Substitutions in a nanobody against a MalT-like TPR domain

The surface covered by the nanobody was a mostly helical face, with adjoining loops, of a MalT-like TPR region domain-containing protein from Ktedonospora formicarum. All structures and outcomes here came from prediction rather than measurement and may not reflect real binding.

Target sequence: MARRIGHSQRISALLANLGASEMELGRYVQAETYFQEGLTVARCIGHREWQSILLLNLGETSIAQNHISQAETYLHNALSLSREIGRPQIIAKVLYDYGNVQLKKGEIHEAHITFDEMLMNIPGGDKELRLLVYYGQARVAALRGDVHKAVALGEQCAKGLENMGHGSAQEVRIWLERLLLNAQ

Starting nanobody: QVQLVESGGGSAQPGGSLRLSCAVSGSISNISAMGWFRQAPGKQRELVARIYPRYFITNYADSVKGRFTISRDNGWNTVYLQSNSLKPEDSAVYYCNVNVRKRGSTEQYDYWGQGTQVTVSS

Backbone model:
């Protein structure tokens, strides 16, 4: 039992790593295949933490492919499992992606609640997640017409992400530029 | 001008521990992966551990699984390698690596540190 579980954990981890590599190359269909295979193995051995990570990454992969209903399903399952495990950093990241899906669906009130819960789950000292929740909150504020709040939060996020070398910094800057151009 | 500076290397007894640190400085964006490689005399450089921070995924060489743990600080400025239960075969120069790539881009670049020596007595 323990040796067989150890072999299967290595297979699941290998598949997860292959999925991440394909995601970095923009090969989302292939990444999805690897993540799905990894999830199947993680479920067979009852490895709940790997299941939550793989479900989160399948949600990310679905978002990248603009498969919004599929993304919502994966993220819902990731959220349920990460709450059962009690992993705040994973919960917060799942909530970030789930809030982004809700914004894409026009569910502004729901996204507001989701980002509020995200903030409550951010581990102390996690600067990345705190900056990302500011961006979530900025987008909610913008959609509600509070441009001043949206710009303040968005600029705080963009500056922080730039200081970290975070790949999302450019996205936030482009979003801010469009927000400011539309504010008349 | 990205620079990677390793620290925490040195000598250890078998069964001992060392904590390697790699400070990442300079203007860097789009970090895709961070990791540790090692090279023993007469051998090829090999992966020891890698983290894909965007995906919460880590990878370890089979020879170090269960003994070594890779981690990073939340600011993406430092990557660590906690090296427990050290063996003489772990003796090598350990190199920090940071891979930079925008997701979906074919352009990528690897940054390497100068290396730090780990010596485990036989």
């Amino acid at each position: 039992m323990a040796r067989r579980i150890g072999h299967s954990q290595r297979i699941s981890a290998l598949l997860a790593n292959l999925g991440a590599s394909e995601m970095e190359l923009g090969r989302y269909v292939q990444a999805e295949t690897y993540f799905q295979e990894g999830l199947t193995v993680a479920r067979c051995i009852g490895h709940r933490e790997w299941q939550s990570i793989l479900l989160l990454n399948l949600g990310e992969t679905s978002i990248a492919q603009n498969h919004i209903s599929q993304a919502e399903t994966y993220l819902h399952n990731a959220l349920s499992l990460s709450r059962e495990i009690g992993r705040p950093q994973i919960i917060a990241k799942v909530l970030y992606d789930y809030g982004n899906v809700q914004l894409k669906k026009g569910e502004i009130h729901e996204a507001h609640i989701t980002f509020d819960e995200m903030l409550m789950n951010i581990p102390g000292g996690d600067k990345e997640l705190r900056l990302l929740v500011y961006y979530g909150q900025a987008r909610v504020a913008a959609l509600r017409g509070d441009v001043h709040k949206a710009v303040a939060l968005g600029e705080q996020c963009a500056k922080g992400l730039e200081n970290m070398g975070h790949g999302s910094a450019q996205e936030v800057r482009i979003w801010l530029e469009r927000l400011l151009l539309n504010a008349q | 001008q990205v620079q990677l500076v390793e620290s925490g290397g040195g000598s250890a007894q078998p069964g001992g521990s060392l904590r390697l640190s790699c400070a990442v400085s300079g203007s860097i964006s789009n970090i895709s992966a961070m990791g540790w490689f090692r090279q023993a005399p007469g051998k090829q450089r090999e992966l020891v551990a890698r983290i894909y921070p965007r995906y919460f995924i880590t990878n370890y060489a089979d020879s170090v699984k269960g003994r070594f743990t890779i981690s990073r600080d939340n600011g993406w400025n430092t990557v660590y390698l906690q090296s427990n239960s050290l063996k003489p075969e772990d003796s090598a120069v350990y190199y920090c690596n940071v891979n930079v790539r925008k997701r979906g881009s074919t352009e990528q670049y690897d940054y390497w540190g100068q290396g730090t020596q780990v010596t485990v007595s036989s």

Numbering ran sequentially along each chain, without an antibody scheme. At the start, the binder's CDR2 lay across target A16, N17, A20 and E24, CDR1 reached the target's G165 loop, and CDR3 met target M23, E24 and L25. Each mutant was made from the best design so far, the template, and all substitutions were in the binder.

I'd call the first mutant, I28Y+Y52K, neutral for predicted binding. Position 28 in CDR1 only grazed the target with either side chain. In CDR2, Y52 had rested on target A20, whereas lysine hydrogen-bonded to target N17. Binder N59 also gained a bond to that asparagine, while binder N30, S32 and T58 each lost one to the target. Gains and losses may have cancelled, and the template stayed.

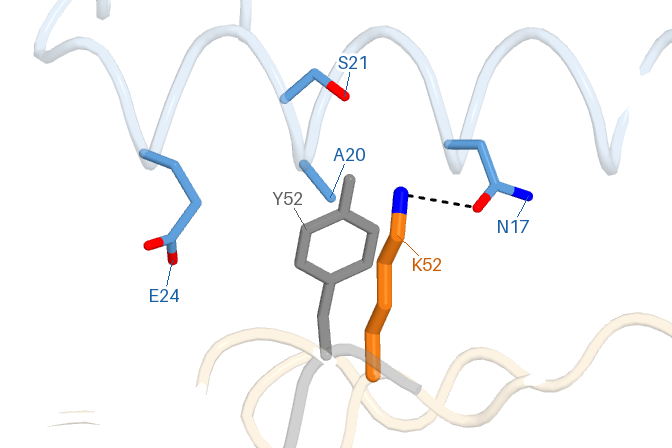
Y52K near target N17, A20, S21 and E24, with the old side chain gray, the new one orange and target residues blue. Here and below, any dashes link polar atoms that lie close in one sampled model; a bond that most other predictions lack is treated as absent in the text.

Our model suggested that Y52F+I57P severely hindered recognition of the target. No reliable placement emerged. Both residues sat in CDR2, Y52 against target A20 and I57 against target A16 and N17. Phenylalanine removed only a hydroxyl, whereas proline removed a backbone NH and restricted the loop. Proline seemed the likelier culprit, though the pair could not show that.

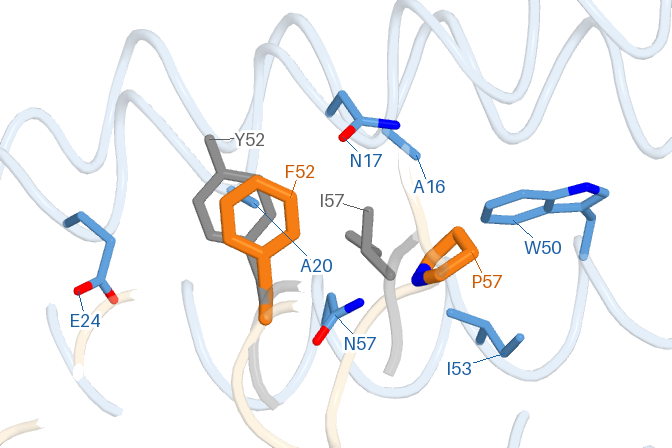
Y52F+I57P laid onto the template's pose, near target A16, N17, A20, E24 and W50.

Benchmarked against the template, R101V ranked higher for predicted binding. This CDR3 arginine had lain against target E24 and L25, and the shorter valine touched only E24. Binder Y52 gained contact with target S21, but binder R72 lost its salt bridge to target E128 and binder G104 its backbone bond to target E24. These contacts did not readily explain the gain. R101V became the template.

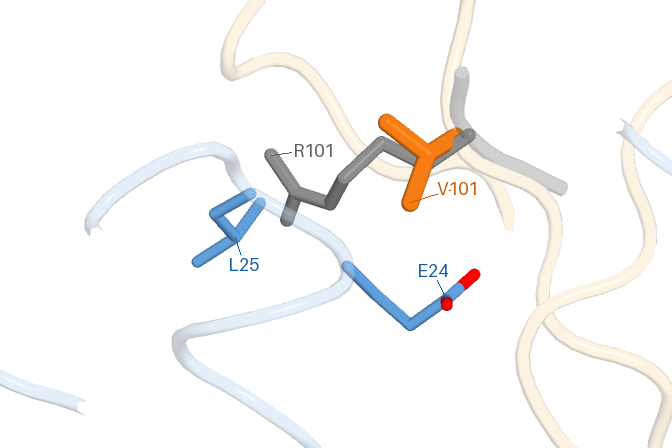
R101V beside target E24 and L25.

The predicted grip of Y55L+R103T loosened drastically, leaving no dependable pose. Y55 in CDR2 had covered target A20, M23, E24 and N57, hydrogen-bonding to E24 and, through its backbone, to N57. In this template, R103 in CDR3 had bonded to target Q170. Leucine lacked the ring and hydroxyl and threonine lacked arginine's reach, so either could have cost an anchor.

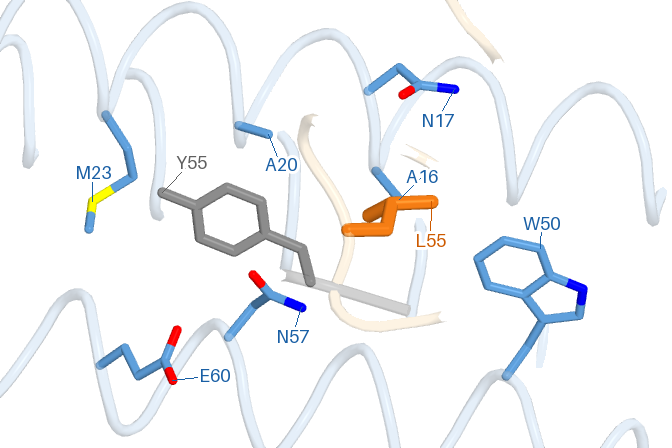
Y55L among target residues including A20, M23, N57 and E60.

I'd call R54N+Y55L a heavy loser for predicted binding. The model could not settle on a complex. Besides removing the tyrosine, this mutant took away the CDR2 arginine that paired with target E24 and leaned on target H166, and neutral asparagine could not form that salt bridge. Two poor mutants sharing Y55L cast suspicion on the leucine without isolating it.

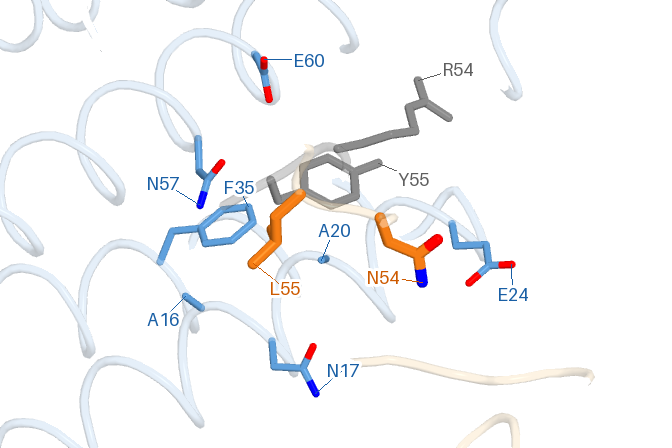
R54N+Y55L near target A20, E24, N57 and E60.

Our model suggested that Y52S alone greatly hindered recognition. Tyrosine had covered target A20 and S21, while serine made no lasting contact. Binder R72 regained target E128, but binder N30 and I31 lost their backbone bonds to target G165. Since the longer lysine had been tolerated in the first mutant, I inferred that position 52 needed enough length to reach the helix.

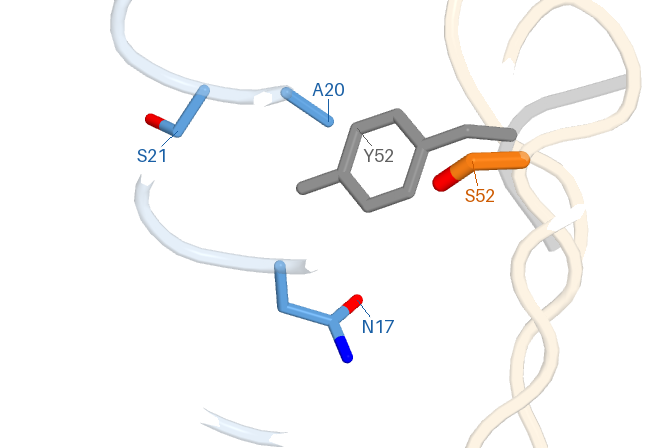
Y52S facing target N17, A20 and S21.

Set against the template, Y52F+Y55M ranked far lower for predicted binding. F52 kept target A20 but lost S21. M55 retained the tyrosine's packing partners and the backbone bond to target N57, but could not donate a hydrogen bond to target E24. The pose shifted, weakening CDR1's hold on target G165 and parting binder I57 from target W50. Hydrophobic bulk apparently did not suffice, although either missing hydroxyl might have mattered.

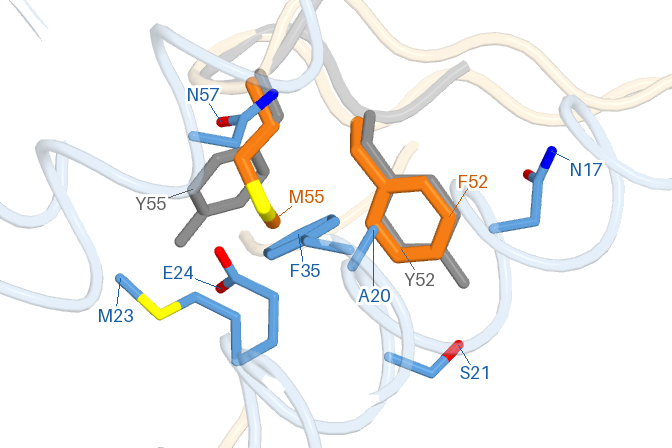
Y52F+Y55M near target A20, S21, M23, E24 and N57.

The modelled grip of V101L+R103D, both in CDR3, loosened sharply. Leucine touched target E24 as valine had, but aspartate lost the arginine's bond to target Q170 and found no stable partner. New salt bridges from binder D62 and R72 to target R10 and E128 did not compensate. I suspected that a short acid was poorly suited to a loop near target E24 and E60.

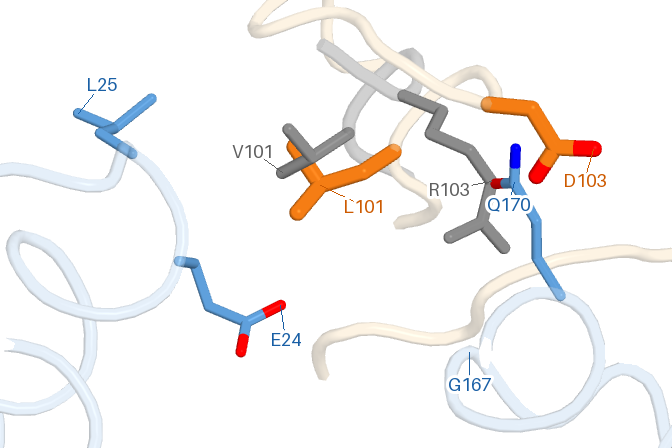
V101L+R103D with target E24, L25, G167 and Q170.

I'd call N30F+I57F a clear loser for predicted binding, and by a wide margin. It yielded no trustworthy pose. N30 in CDR1 had bonded backbone to backbone with target G165, and binder I57 had nestled among target A16, N17, F35 and W50. A rigid ring may have overfilled that hydrophobic site, or the other phenylalanine may have disturbed CDR1.

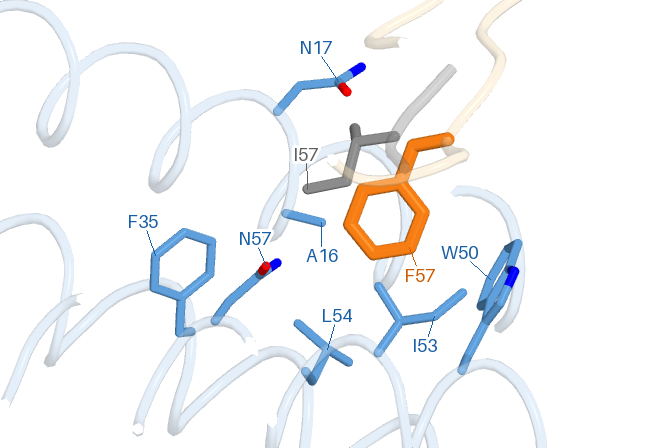
I57F among target residues including A16, N17, F35 and W50.

Our model suggested that P53W+R54N strongly hindered recognition, with no convincing docking. P53 had only brushed target E128, so a bulky indole there may have crowded the interface or reshaped CDR2. Asparagine again removed the charge that binder R54 had offered target E24. Their separate effects remained unknown.

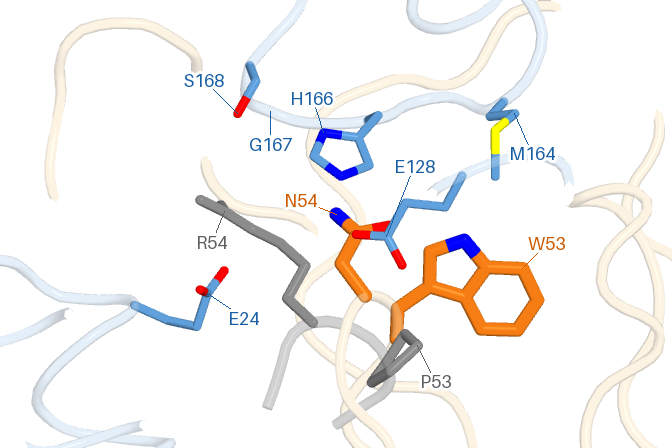
P53W+R54N laid onto the template's pose, near target E24, E128, M164 and H166.

Compared with the template, N30R ranked lower for predicted binding. The backbone bond to target G165 gave way to a salt bridge with target E24 and contact with target G167. Binder R54 switched from target E24 to E60, while binder I31 and V101 lost packing. The new arginine seemed to compete for an already occupied glutamate at the expense of CDR1's original fit.

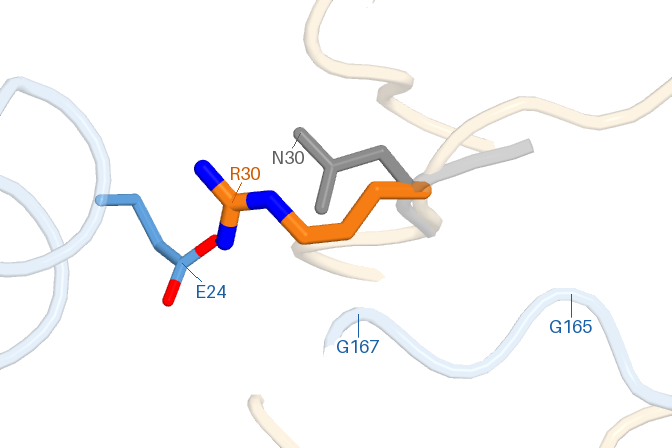
R30, introduced by N30R, with target E24, G165 and G167.

The computed grip of P53L+I57H loosened badly, and the binder's position became uncertain. Leucine replaced a CDR2 proline that scarcely met the target, while histidine put a polar ring where isoleucine had contacted target A16, N17, F35 and W50. Three replacements of binder I57 had now fared poorly, suggesting a preference for a branched aliphatic group, though each came with another substitution.

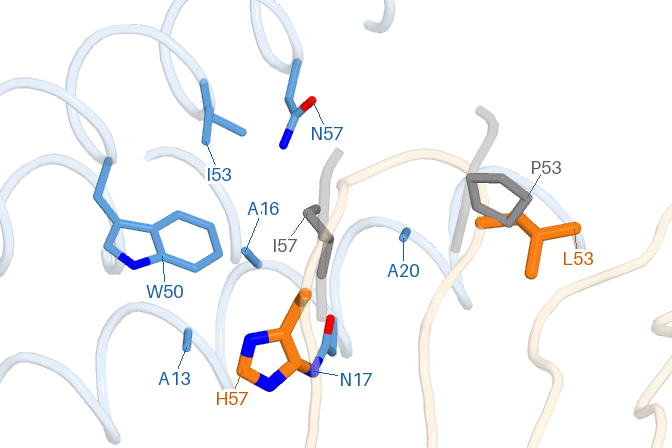
P53L+I57H near target A16, N17, A20 and W50.

I'd call S32A+Y55D a major loser for predicted binding. No credible complex formed in the model. S32 in CDR1 had rested against target E24, and alanine removed its hydroxyl. Aspartate at binder position 55 gave up the broad ring and brought negative charge toward the same glutamate, making lost packing and repulsion plausible causes.

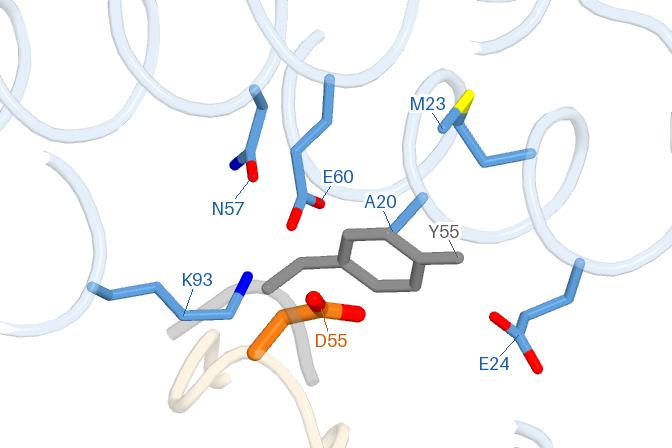
Y55D laid onto the template's pose, near target A20, M23, E24, N57 and E60.

Our model suggested that Y52W+P53S enhanced recognition. Tryptophan kept the contacts with target A20 and S21, extended to E24 and hydrogen-bonded to N17. Serine, like proline, hardly touched target E128. Binder R54 added a salt bridge to target E60, while binder W76 and V101 lost some packing. The indole's combination of a broad face and a donor offered the simplest explanation, but serine might have helped by relaxing CDR2. Both substitutions entered the template.

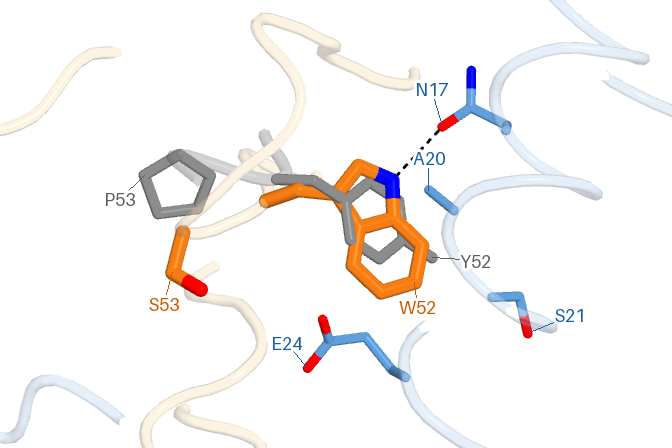
Y52W+P53S beside target N17, A20, S21 and E24.

Benchmarked against this template, N30D+F56I ranked much lower for predicted binding. D30 preserved the backbone bond to target G165. F56 in CDR2 had spanned target I53, L56, Q89 and K93, whereas isoleucine lost the first two and picked up target I90. Binder Y55 also left target N57, and binder R54 left target E60. The ring may have seated this stretch of CDR2, although the added negative charge could also have hurt.

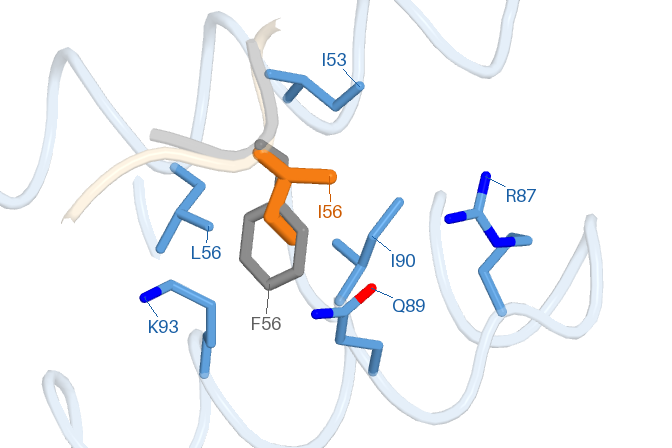
F56I among target I53, L56, Q89, I90 and K93.

The predicted grip of R54W+T106V loosened greatly, with no well-defined pose. Binder R54 had bridged target E24 and E60, which an uncharged indole could not do. T106 in CDR3 had merely skimmed target L25 and R27 before valine replaced it, so I thought the lost arginine the more probable cause.

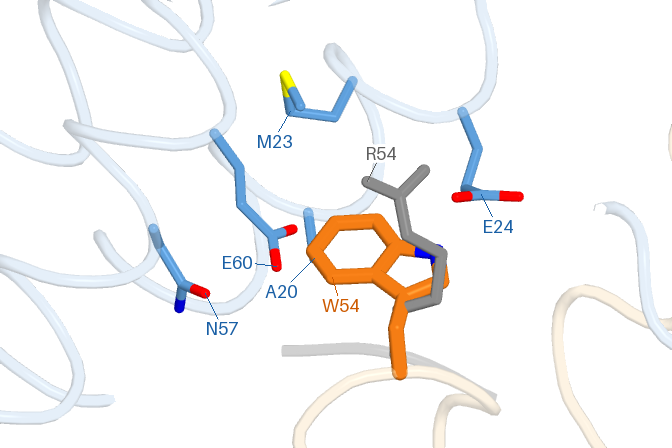
R54W laid onto the template's pose, near target M23, E24, N57 and E60.

I'd call I31T+G104R a substantial loser for predicted binding. I31 in CDR1 had packed against target G165 and bonded to its backbone. Threonine instead bonded to target E24, while binder N30 lost target G165 and binder S32 lost target E24. In CDR3, G104 had lightly touched target E24, L25 and G26, and arginine made no consistent contact. The polar threonine may have drawn CDR1 out of place, though losing glycine's flexibility could have contributed.

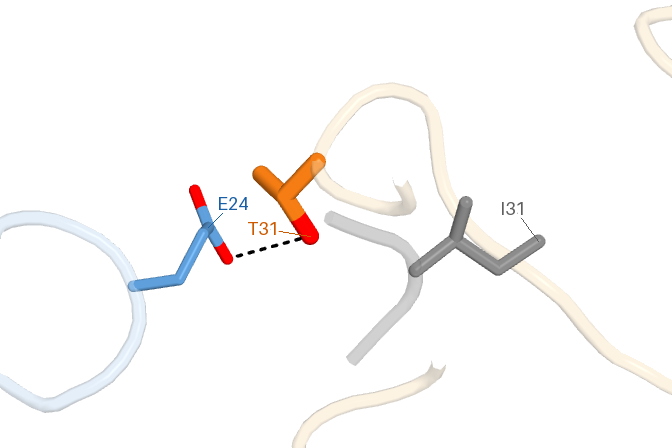
I31T beside target E24, with the old binder laid onto the new pose.

Our model suggested that V101R+Q108E, both in CDR3, enhanced recognition. The restored arginine lay against target E24 and L25, which valine had by then only grazed. Q108 had touched target L25, but glutamate had no regular partner. Binder K102 gained a hydrogen bond to target Q170 and binder R103 settled onto target M23 and E24, while binder R54 lost its bridge to target E24. CDR3 appeared to have repositioned. Since valine had been favored earlier, the preference at 101 may have depended on other residues, or E108 may have supplied the gain. Both were kept.

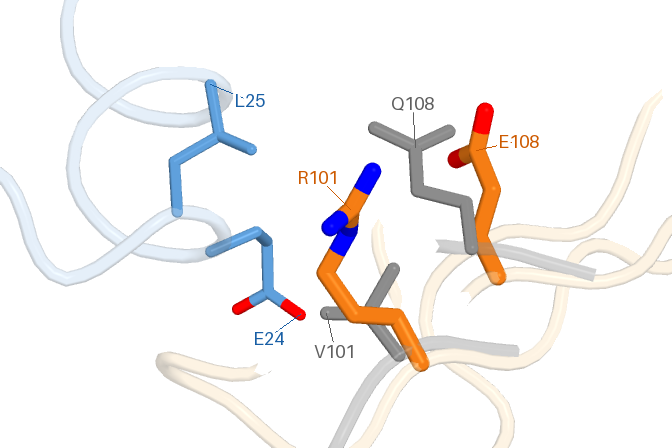
V101R+Q108E with target E24 and L25.

This mutant was the best overall, with a confidently modelled interface and far better predicted binding than the start. Its net substitutions were Y52W+P53S+Q108E.

Final nanobody: QVQLVESGGGSAQPGGSLRLSCAVSGSISNISAMGWFRQAPGKQRELVARIWSRYFITNYADSVKGRFTISRDNGWNTVYLQSNSLKPEDSAVYYCNVNVRKRGSTEEYDYWGQGTQVTVSS

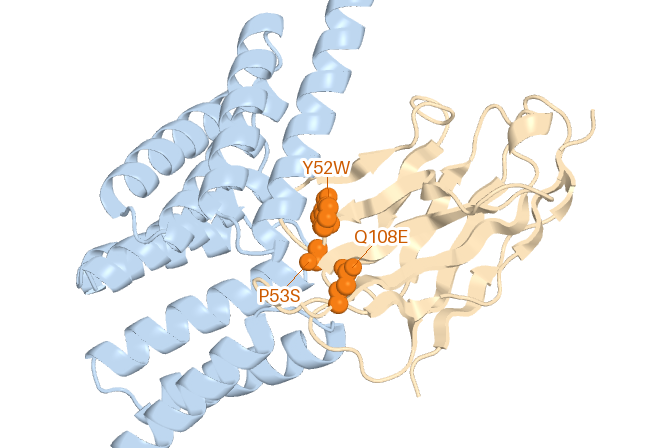
The whole final complex, with the target pale blue, the binder pale orange and side chains that differ from the start as orange spheres.

Taken together, the predictions favored an interface carried by CDR2. Binder position 52 suited a long side chain with a hydrogen-bond donor, best represented by tryptophan over target N17, A20 and S21. The better designs kept binder Y55 for packing and bonding to target E24, F56 for the patch around target I53 and L56, and I57 beside target A16 and W50. They also kept positive charge at binder 54 and 103, near target E24 and E60, and CDR1's backbone bonds from N30 and I31 to target G165. Most of these preferences rested on paired substitutions and were therefore tentative. The predictions argued against a very short side chain at binder 52, arginine at 30, acids at 55 or 103, and rings at 57, and an extra salt bridge did not reliably make up for disturbed packing.